# Substitutions in a minibinder against a DUF433 protein

The target was a DUF433 domain-containing protein from an Acidobacteriota bacterium.

Target sequence: MAVAATSYEHIAIDENGVPQIVGANTKVVEVVVHMRASGISAEQLAVELPHLTPAQIHSAMAYYWDHKDELDADVARRREYAERMRREMGQPPIVGKLRQQGLI

Our starting minibinder, 91 residues: QLKIDPGNFPKSVEEVVEEVSDEDNPDSDDLLRTIAFMNDEDVHKFRDSKNPKKRLIYKIKMELLKLKRGQPPDLKKIKKLRDELMKALNQ

The predicted pose of the binder on its target:
């Protein structure tokens, strides 16, 4: 549930300070990451994710560009963590067990 | 004061793993990560497998795939299925 309104239609801040699309159970950064990863337009994304409207997506993008440094830092921190975990962990023991049992 | 239900917000795979984490069994966290990164087409073939472990993997993967569609996974279901699969793997 949204805690604080913003000046952007459809965008509010949740209890954790995270910008989200009101009523859509979707964070602004998740829209941005999805569009960048797939290279699609807001209209194409609305077709793929029918719980989002183009208006909601465009508002999320506008919010992102106005808060770009803060939101990019959060995305980068999450990517860096995932890469470090992959590098440091190697192949976890559970992967060996799955392979031994013919599951991968 | 009052917690907002986090199940209404989309989550990354790592956020799901952290929310259902079992501190006493780190292999269970790695199991979820491994399933999340398994090839989607290969896992879809597990749907009707005669191997119950493959069917469990399929069910977990389907919940995790909700994240790609911006939909919240059922965290209680993921935890239950993960624990069932861990038990089966250790038999």
């Amino acid at each position: 549930m949204a805690v604080a309104a913003t000046s952007y239609e459809h965008i509010a801040i949740d209890e954790n300070g995270v910008p989200q699309i009101v009523g859509a159970n979707t964070k602004v950064v998740e829209v941005v990451v999805h569009m960048r990863a797939s290279g699609i337009s807001a209209e194409q994304l609305a077709v793929e994710l029918p719980h989002l409207t183009p208006a909601q997506i465009h508002s999320a993008m506008a919010y992102y560009w106005d808060h770009k440094d803060e939101l990019d830092a959060d995305v980068a921190r999450r990517r860096e963590y995932a890469e470090r975990m992959r590098r440091e962990m190697g192949q976890p023991p559970i992967v060996g067990k799955l392979r031994q049992q013919g599951l991968i | 004061q009052l917690k907002i239900d986090p199940g209404n917000f989309p989550k990354s795979v790592e956020e799901v793993v952290e929310e259902v984490s079992d501190e006493d069994n780190p292999d269970s966290d790695d199991l979820l990560r491994t399933i999340a990164f398994m090839n989607d087409e290969d896992v879809h073939k597990f749907r009707d497998s005669k191997n119950p472990k493959k069917r469990l993997i399929y069910k977990i993967k389907m919940e995790l795939l909700k994240l790609k569609r911006g939909q919240p996974p059922d965290l209680k279901k993921i935890k239950k299925l993960r624990d069932e699969l861990m038990k089966a793997l250790n038999q």

The starting site lay at the target's C-terminal end, where the binder touched Pro92, Ile94, Leu98, Leu103 and Ile104 and hydrogen-bonded to Lys97 and Gln101. Every structure and outcome here was predicted by computer, not measured. Each mutant was compared with the best design so far, which we'll call the parent.

## p.Glu14Phe, p.Asp27Val, p.Arg33Phe

The modelled interaction got weaker. Glu14, in binder helix 1, had no steady contact, while Asp27 and Arg33 in helix 2 grazed target Ile94 and Met89. With these charges replaced by hydrophobic groups, no reliable pose emerged.

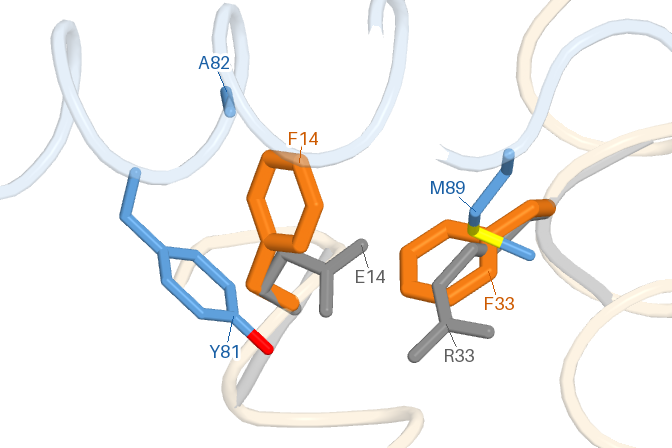
Here are p.Glu14Phe and p.Arg33Phe on the parent's pose near target Tyr81, Ala82 and Met89, with old side chains gray, new ones orange and target residues blue. These views use one predicted model apiece and draw its polar contacts as dashes; a bond that most other predictions lack is treated as absent in the text.

## p.Asp27Arg, p.Asp30Asn, p.Leu89Gly

This mutant weakened the modelled interaction. Binder Asp30 had rested against target Pro92, and Leu89, in helix 5, against target Leu98. Glycine offers no side chain to pack, but without a trustworthy pose we couldn't assign blame.

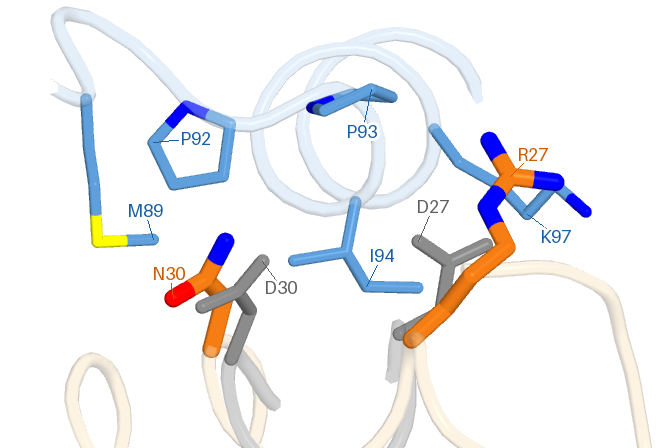
The view shows p.Asp30Asn and p.Asp27Arg on the parent's pose near target Pro92 and Ile94.

## p.Ile4Leu, p.Asp27Glu, p.Leu89Asp

Predicted binding fell. Binder Ile4, in the opening loop, had no steady contact, and position 27 kept its charge. Placing a carboxylate beside hydrophobic target Leu98 was a plausible cost, though the mutant couldn't be placed confidently.

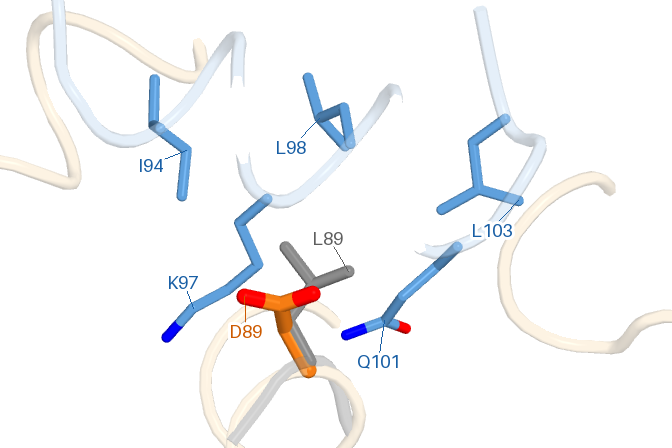
Here p.Leu89Asp is laid onto the parent's pose beside target Leu98 and Gln101.

## p.Asn8Pro, p.Pro72Gly, p.Leu89Phe

Again the modelled interaction was weaker. Only binder Leu89 had held steady contacts, and the new pose was uncertain. Phenylalanine may have been too bulky, or proline may have disturbed helix 1 while glycine loosened a loop.

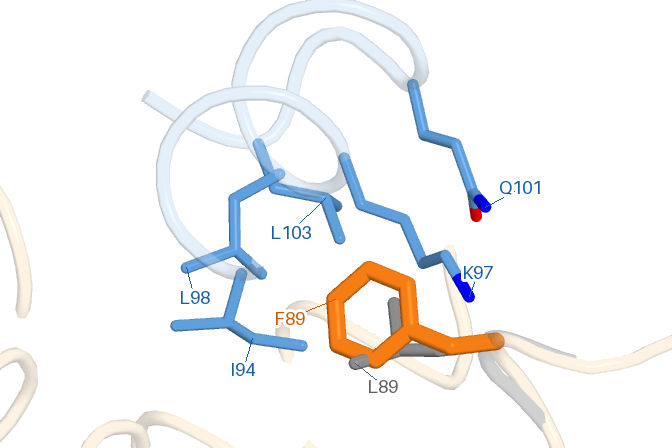
On the parent's pose, p.Leu89Phe appears near target Ile94 and Leu98.

## p.Ile4Glu, p.Phe9Leu, p.Leu31Pro, p.His44Phe

The modelled interaction became much stronger, making this the parent. The pose shifted, and Phe44, in binder helix 3, packed against target Val33 and His34, where histidine had made no steady contact. Binder Asn39 reached target Arg79. Positions 4 and 9 still lacked steady contacts, and Pro31 gave up most of leucine's packing. Phe44's nonpolar ring was the likeliest contributor, although four substitutions came together.

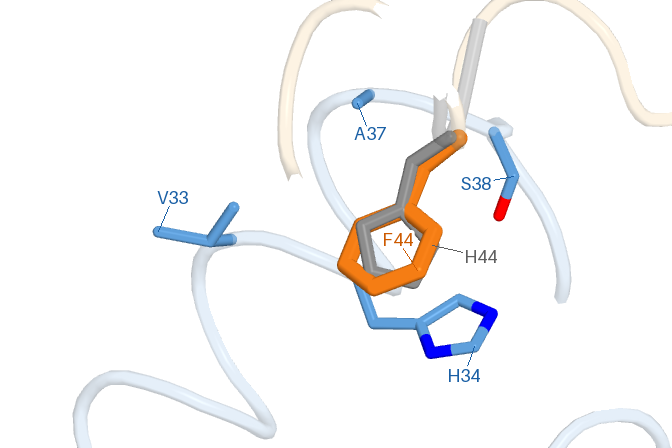
With the old binder laid onto the new pose, p.His44Phe is shown beside target Val33 and His34.

## p.Pro31Leu

Restoring leucine strengthened the modelled interaction, and we carried it forward. Proline had only brushed target Ile94, whereas leucine packed against both Ile94 and Leu98. Binder Asp30 regained target Pro92 as Asp29 released Ile94. Leucine probably suited both this hydrophobic patch and its own helix better.

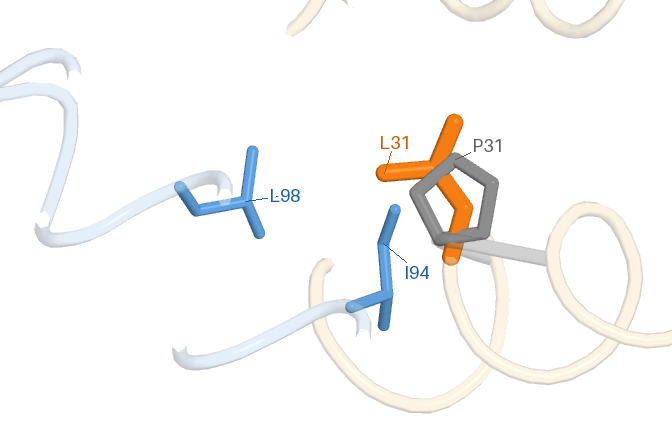
This is p.Pro31Leu with target Ile94 and Leu98.

## p.Glu23Pro

The modelled interaction was essentially unchanged, so the parent stayed. Neither residue at this binder loop position made steady contact with the target.

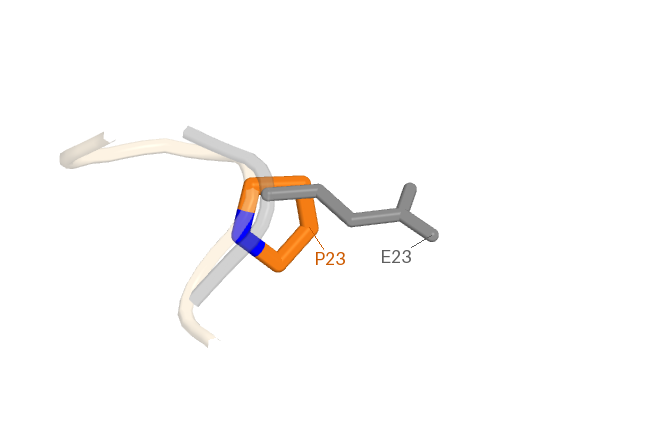
No target residue is close enough to be drawn beside p.Glu23Pro.

## p.Leu2Glu, p.Asp30Asn, p.Met38Phe, p.Arg47Pro

Here the modelled interaction weakened sharply. Binder Asn30 and Phe38 kept their predecessors' contacts with target Pro92 and Ile104, but Glu2 lost target Val18. Pro47 gave up arginine's packing on target Ser38 and Ile40 and its salt bridge to Glu48, and may also have distorted helix 3.

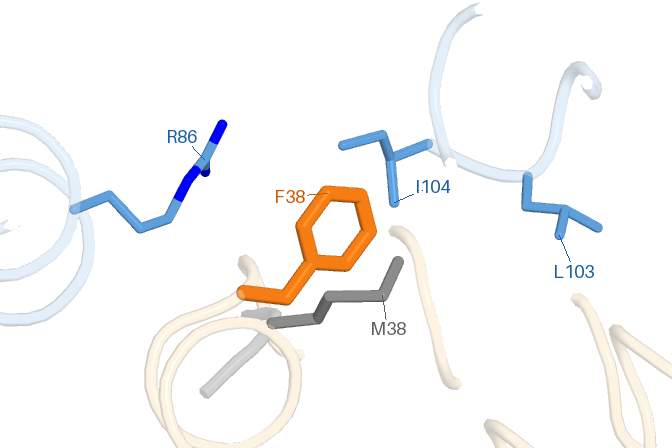
The close-up shows p.Met38Phe near target Arg86, Leu103 and Ile104.

## p.Phe44Lys

This single substitution left the modelled interaction far weaker. Phenylalanine had covered target Val33 and His34; with lysine, no dependable pose remained. We could infer that the patch suited a nonpolar ring much better than a flexible, charged chain.

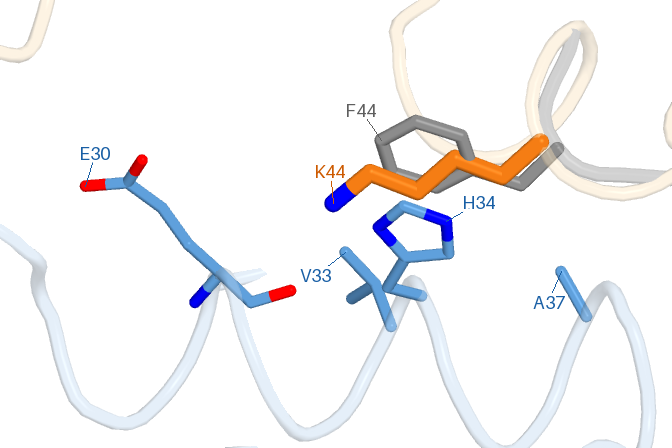
Here p.Phe44Lys is laid onto the parent's pose beside target Val33 and His34.

## p.Leu9Phe, p.Pro10Lys, p.Glu18Lys

The modelled interaction grew stronger, and these helix 1 substitutions entered the parent. Binder Lys10 just grazed target Met85 and Glu88, positions 9 and 18 still had no steady contacts, and Arg47 regained packing on target Glu48. That hardly explained the gain; removing proline may have steadied the helix.

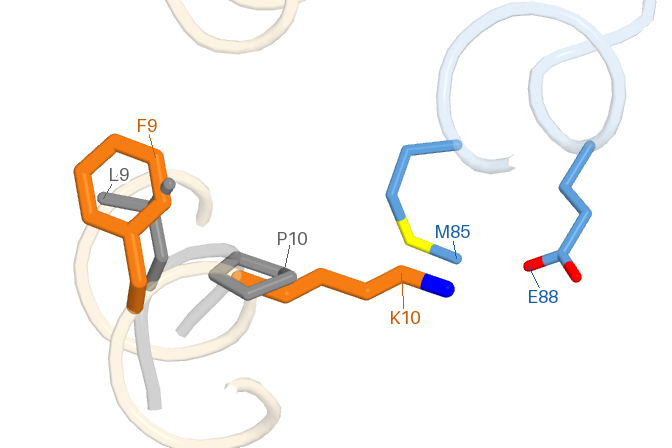
We see p.Pro10Lys and p.Leu9Phe with target Met85 and Glu88.

## p.Leu31His, p.Tyr58Phe, p.Arg69Gln, p.Leu89Ile

Predicted binding dropped steeply. Binder His31 and Ile89 both touched target Ile94, but neither retained leucine's packing on Leu98. In helix 4, Phe58 lacked the hydroxyl that had bonded to target His34 and Glu48, and Gln69 lost hydrogen bonds to target Asn25 and His51. Any of these losses could have contributed.

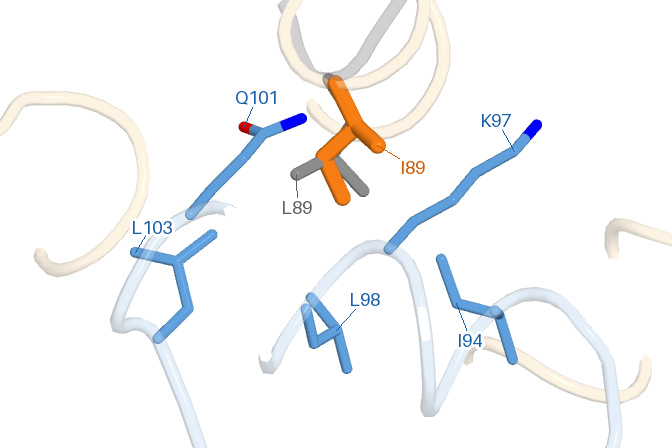
This shows p.Leu89Ile among target Ile94, Lys97, Leu98 and Gln101.

## p.Asp27Leu, p.Lys45Val, p.Arg47Ser, p.Met86Val

A weaker modelled interaction followed. Binder Leu27 still grazed target Ile94, and Val45 still packed on target Ala37. But Ser47 lost the salt bridge to target Glu48, and Val86, in helix 5, lost methionine's contact with Ile94. Both were probably too short.

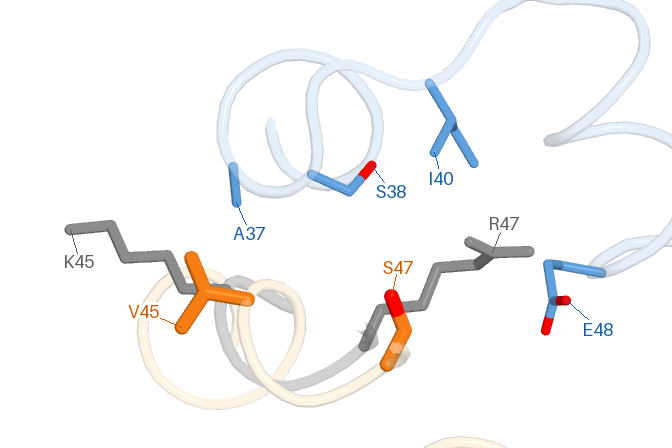
Here are p.Arg47Ser and p.Lys45Val near target Ala37, Ser38, Ile40 and Glu48.

## p.Tyr58Val

The modelled interaction held about level, and we kept the parent. Valine lost tyrosine's hydrogen bonds to target His34 and Glu48, while binder Arg47 gained one to His34, perhaps compensating. So a well-connected residue could still be dispensable.

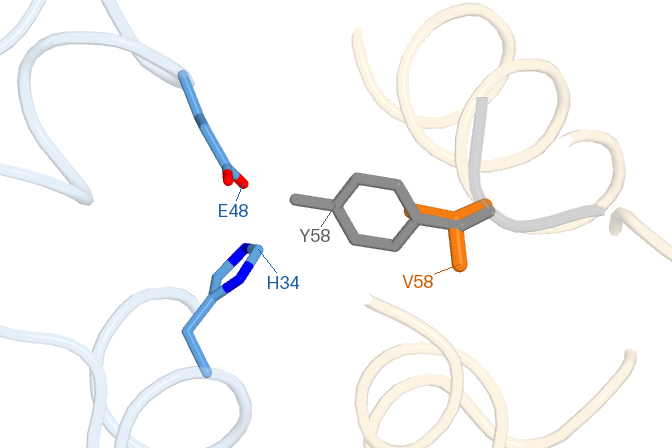
The view shows p.Tyr58Val with target His34 and Glu48.

## p.Asp30Met, p.Lys54Glu, p.Arg69Lys

These substitutions greatly weakened the modelled interaction. Binder Met30 added packing on target Ile94, and Glu54 kept target Leu103 despite the charge reversal. Lys69 still bonded to target Asn25 but traded His51 for a salt bridge to Glu30. Elsewhere, binder Glu4 lost the salt bridge it had by then formed with target Arg78. The new contacts apparently couldn't offset the costs.

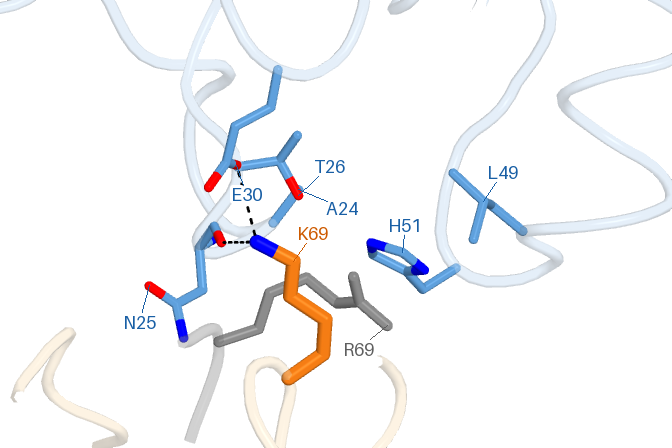
This is p.Arg69Lys near target Asn25, Glu30 and His51.

## p.Glu41Arg, p.Phe44Ile, p.Tyr58Lys

The modelled interaction came out weaker. In binder helix 3, Arg41 replaced glutamate's salt bridge to target Arg36 with a hydrogen bond to its backbone, bringing like charges together. Ile44 packed on target His34 and Ala37, and both positions lost Val33. Lys58 paired with target Glu48. Since position 58 had tolerated valine, the helix 3 substitutions were likelier causes.

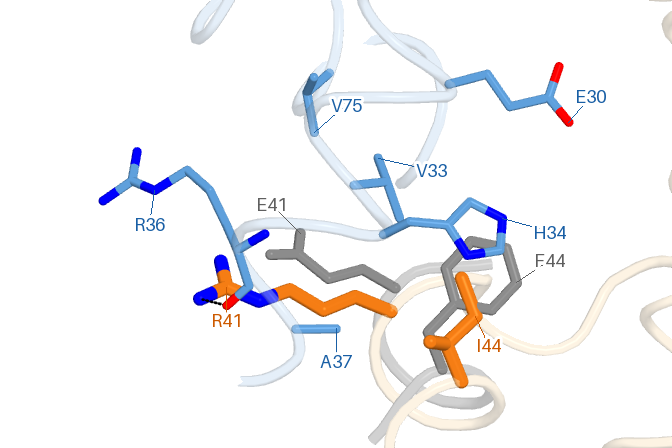
We see p.Glu41Arg and p.Phe44Ile with target Val33, His34, Arg36 and Ala37.

## p.Met38Val, p.Asn39Glu, p.Lys45Leu, p.Ile57Val

The modelled interaction was much weaker. Binder loop residues Met38 and Asn39 had engaged target Ile104 and Arg79, while Lys45 and Ile57 had touched target Ala37 and Leu103. The smaller valines may have reduced packing, but no credible pose remained to show it.

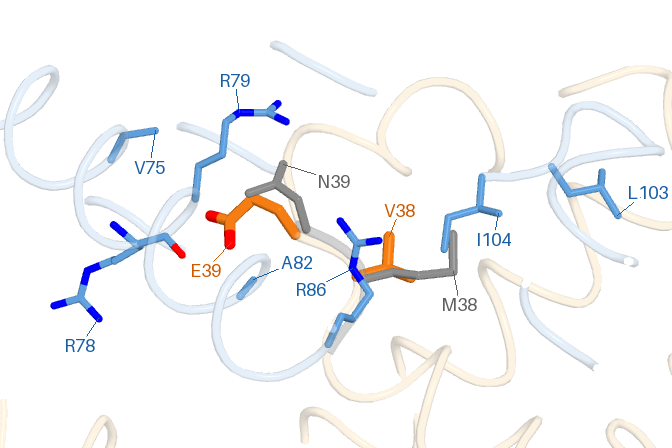
On the parent's pose, p.Asn39Glu and p.Met38Val appear near target Arg79 and Ile104.

## p.Pro6Ile, p.Asn39His, p.Lys53Met, p.Lys68Phe

Predicted binding declined. Binder Ile6 added packing on target Met85, and His39 moved asparagine's hydrogen bond from target Arg79 to Glu83. Met53 couldn't keep lysine's hydrogen bond to target Gln101, and Phe68 made no steady contact. Binder Glu4 also lost its salt bridges to target Lys27 and Arg78. The polar losses may have outweighed the added packing.

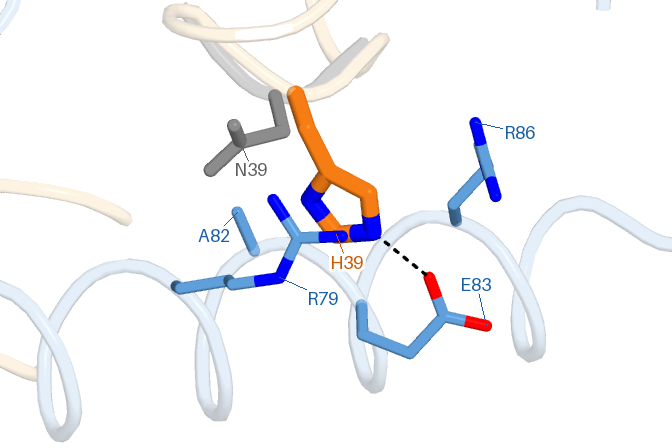
Here p.Asn39His is shown with target Arg79 and Glu83.

## The resulting design

The best design overall was the parent established by p.Leu9Phe, p.Pro10Lys and p.Glu18Lys: QLKEDPGNFKKSVEEVVKEVSDEDNPDSDDLLRTIAFMNDEDVFKFRDSKNPKKRLIYKIKMELLKLKRGQPPDLKKIKKLRDELMKALNQ

It differed from the start by p.Ile4Glu, p.Pro10Lys, p.Glu18Lys and p.His44Phe. Its modelled interaction was far stronger, and its interface was confidently predicted.

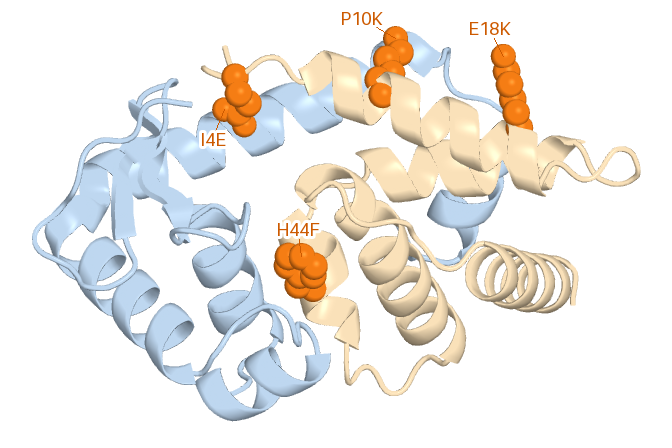
The whole final complex shows the target in pale blue, the binder in pale orange and side chains differing from the start as orange spheres.

## What this target wanted

The predictions favored nonpolar side chains on two patches: binder Phe44 against target Val33 and His34, and binder Leu31 against target Ile94 and Leu98. Single substitutions supported both, arguing against lysine at 44 and proline at 31.

With less certainty, because substitutions came in groups, they favored binder Leu89, Met86, Met38 and Ile57 along the target's hydrophobic C-terminal stretch. Around the patches they favored complementary charges: binder Glu4 for target Lys27 and Arg78, binder Glu41 for target Arg36, and binder Arg47 for target Glu48. Binder Asn39, Lys53 and Arg69 supplied hydrogen bonds to target Arg79, Gln101 and His51, respectively.

Binder positions 23 and 58 each tolerated a substitution. On these predictions, the things to avoid were shortening packing side chains, putting charge on hydrophobic patches and giving up salt bridges for extra bulk.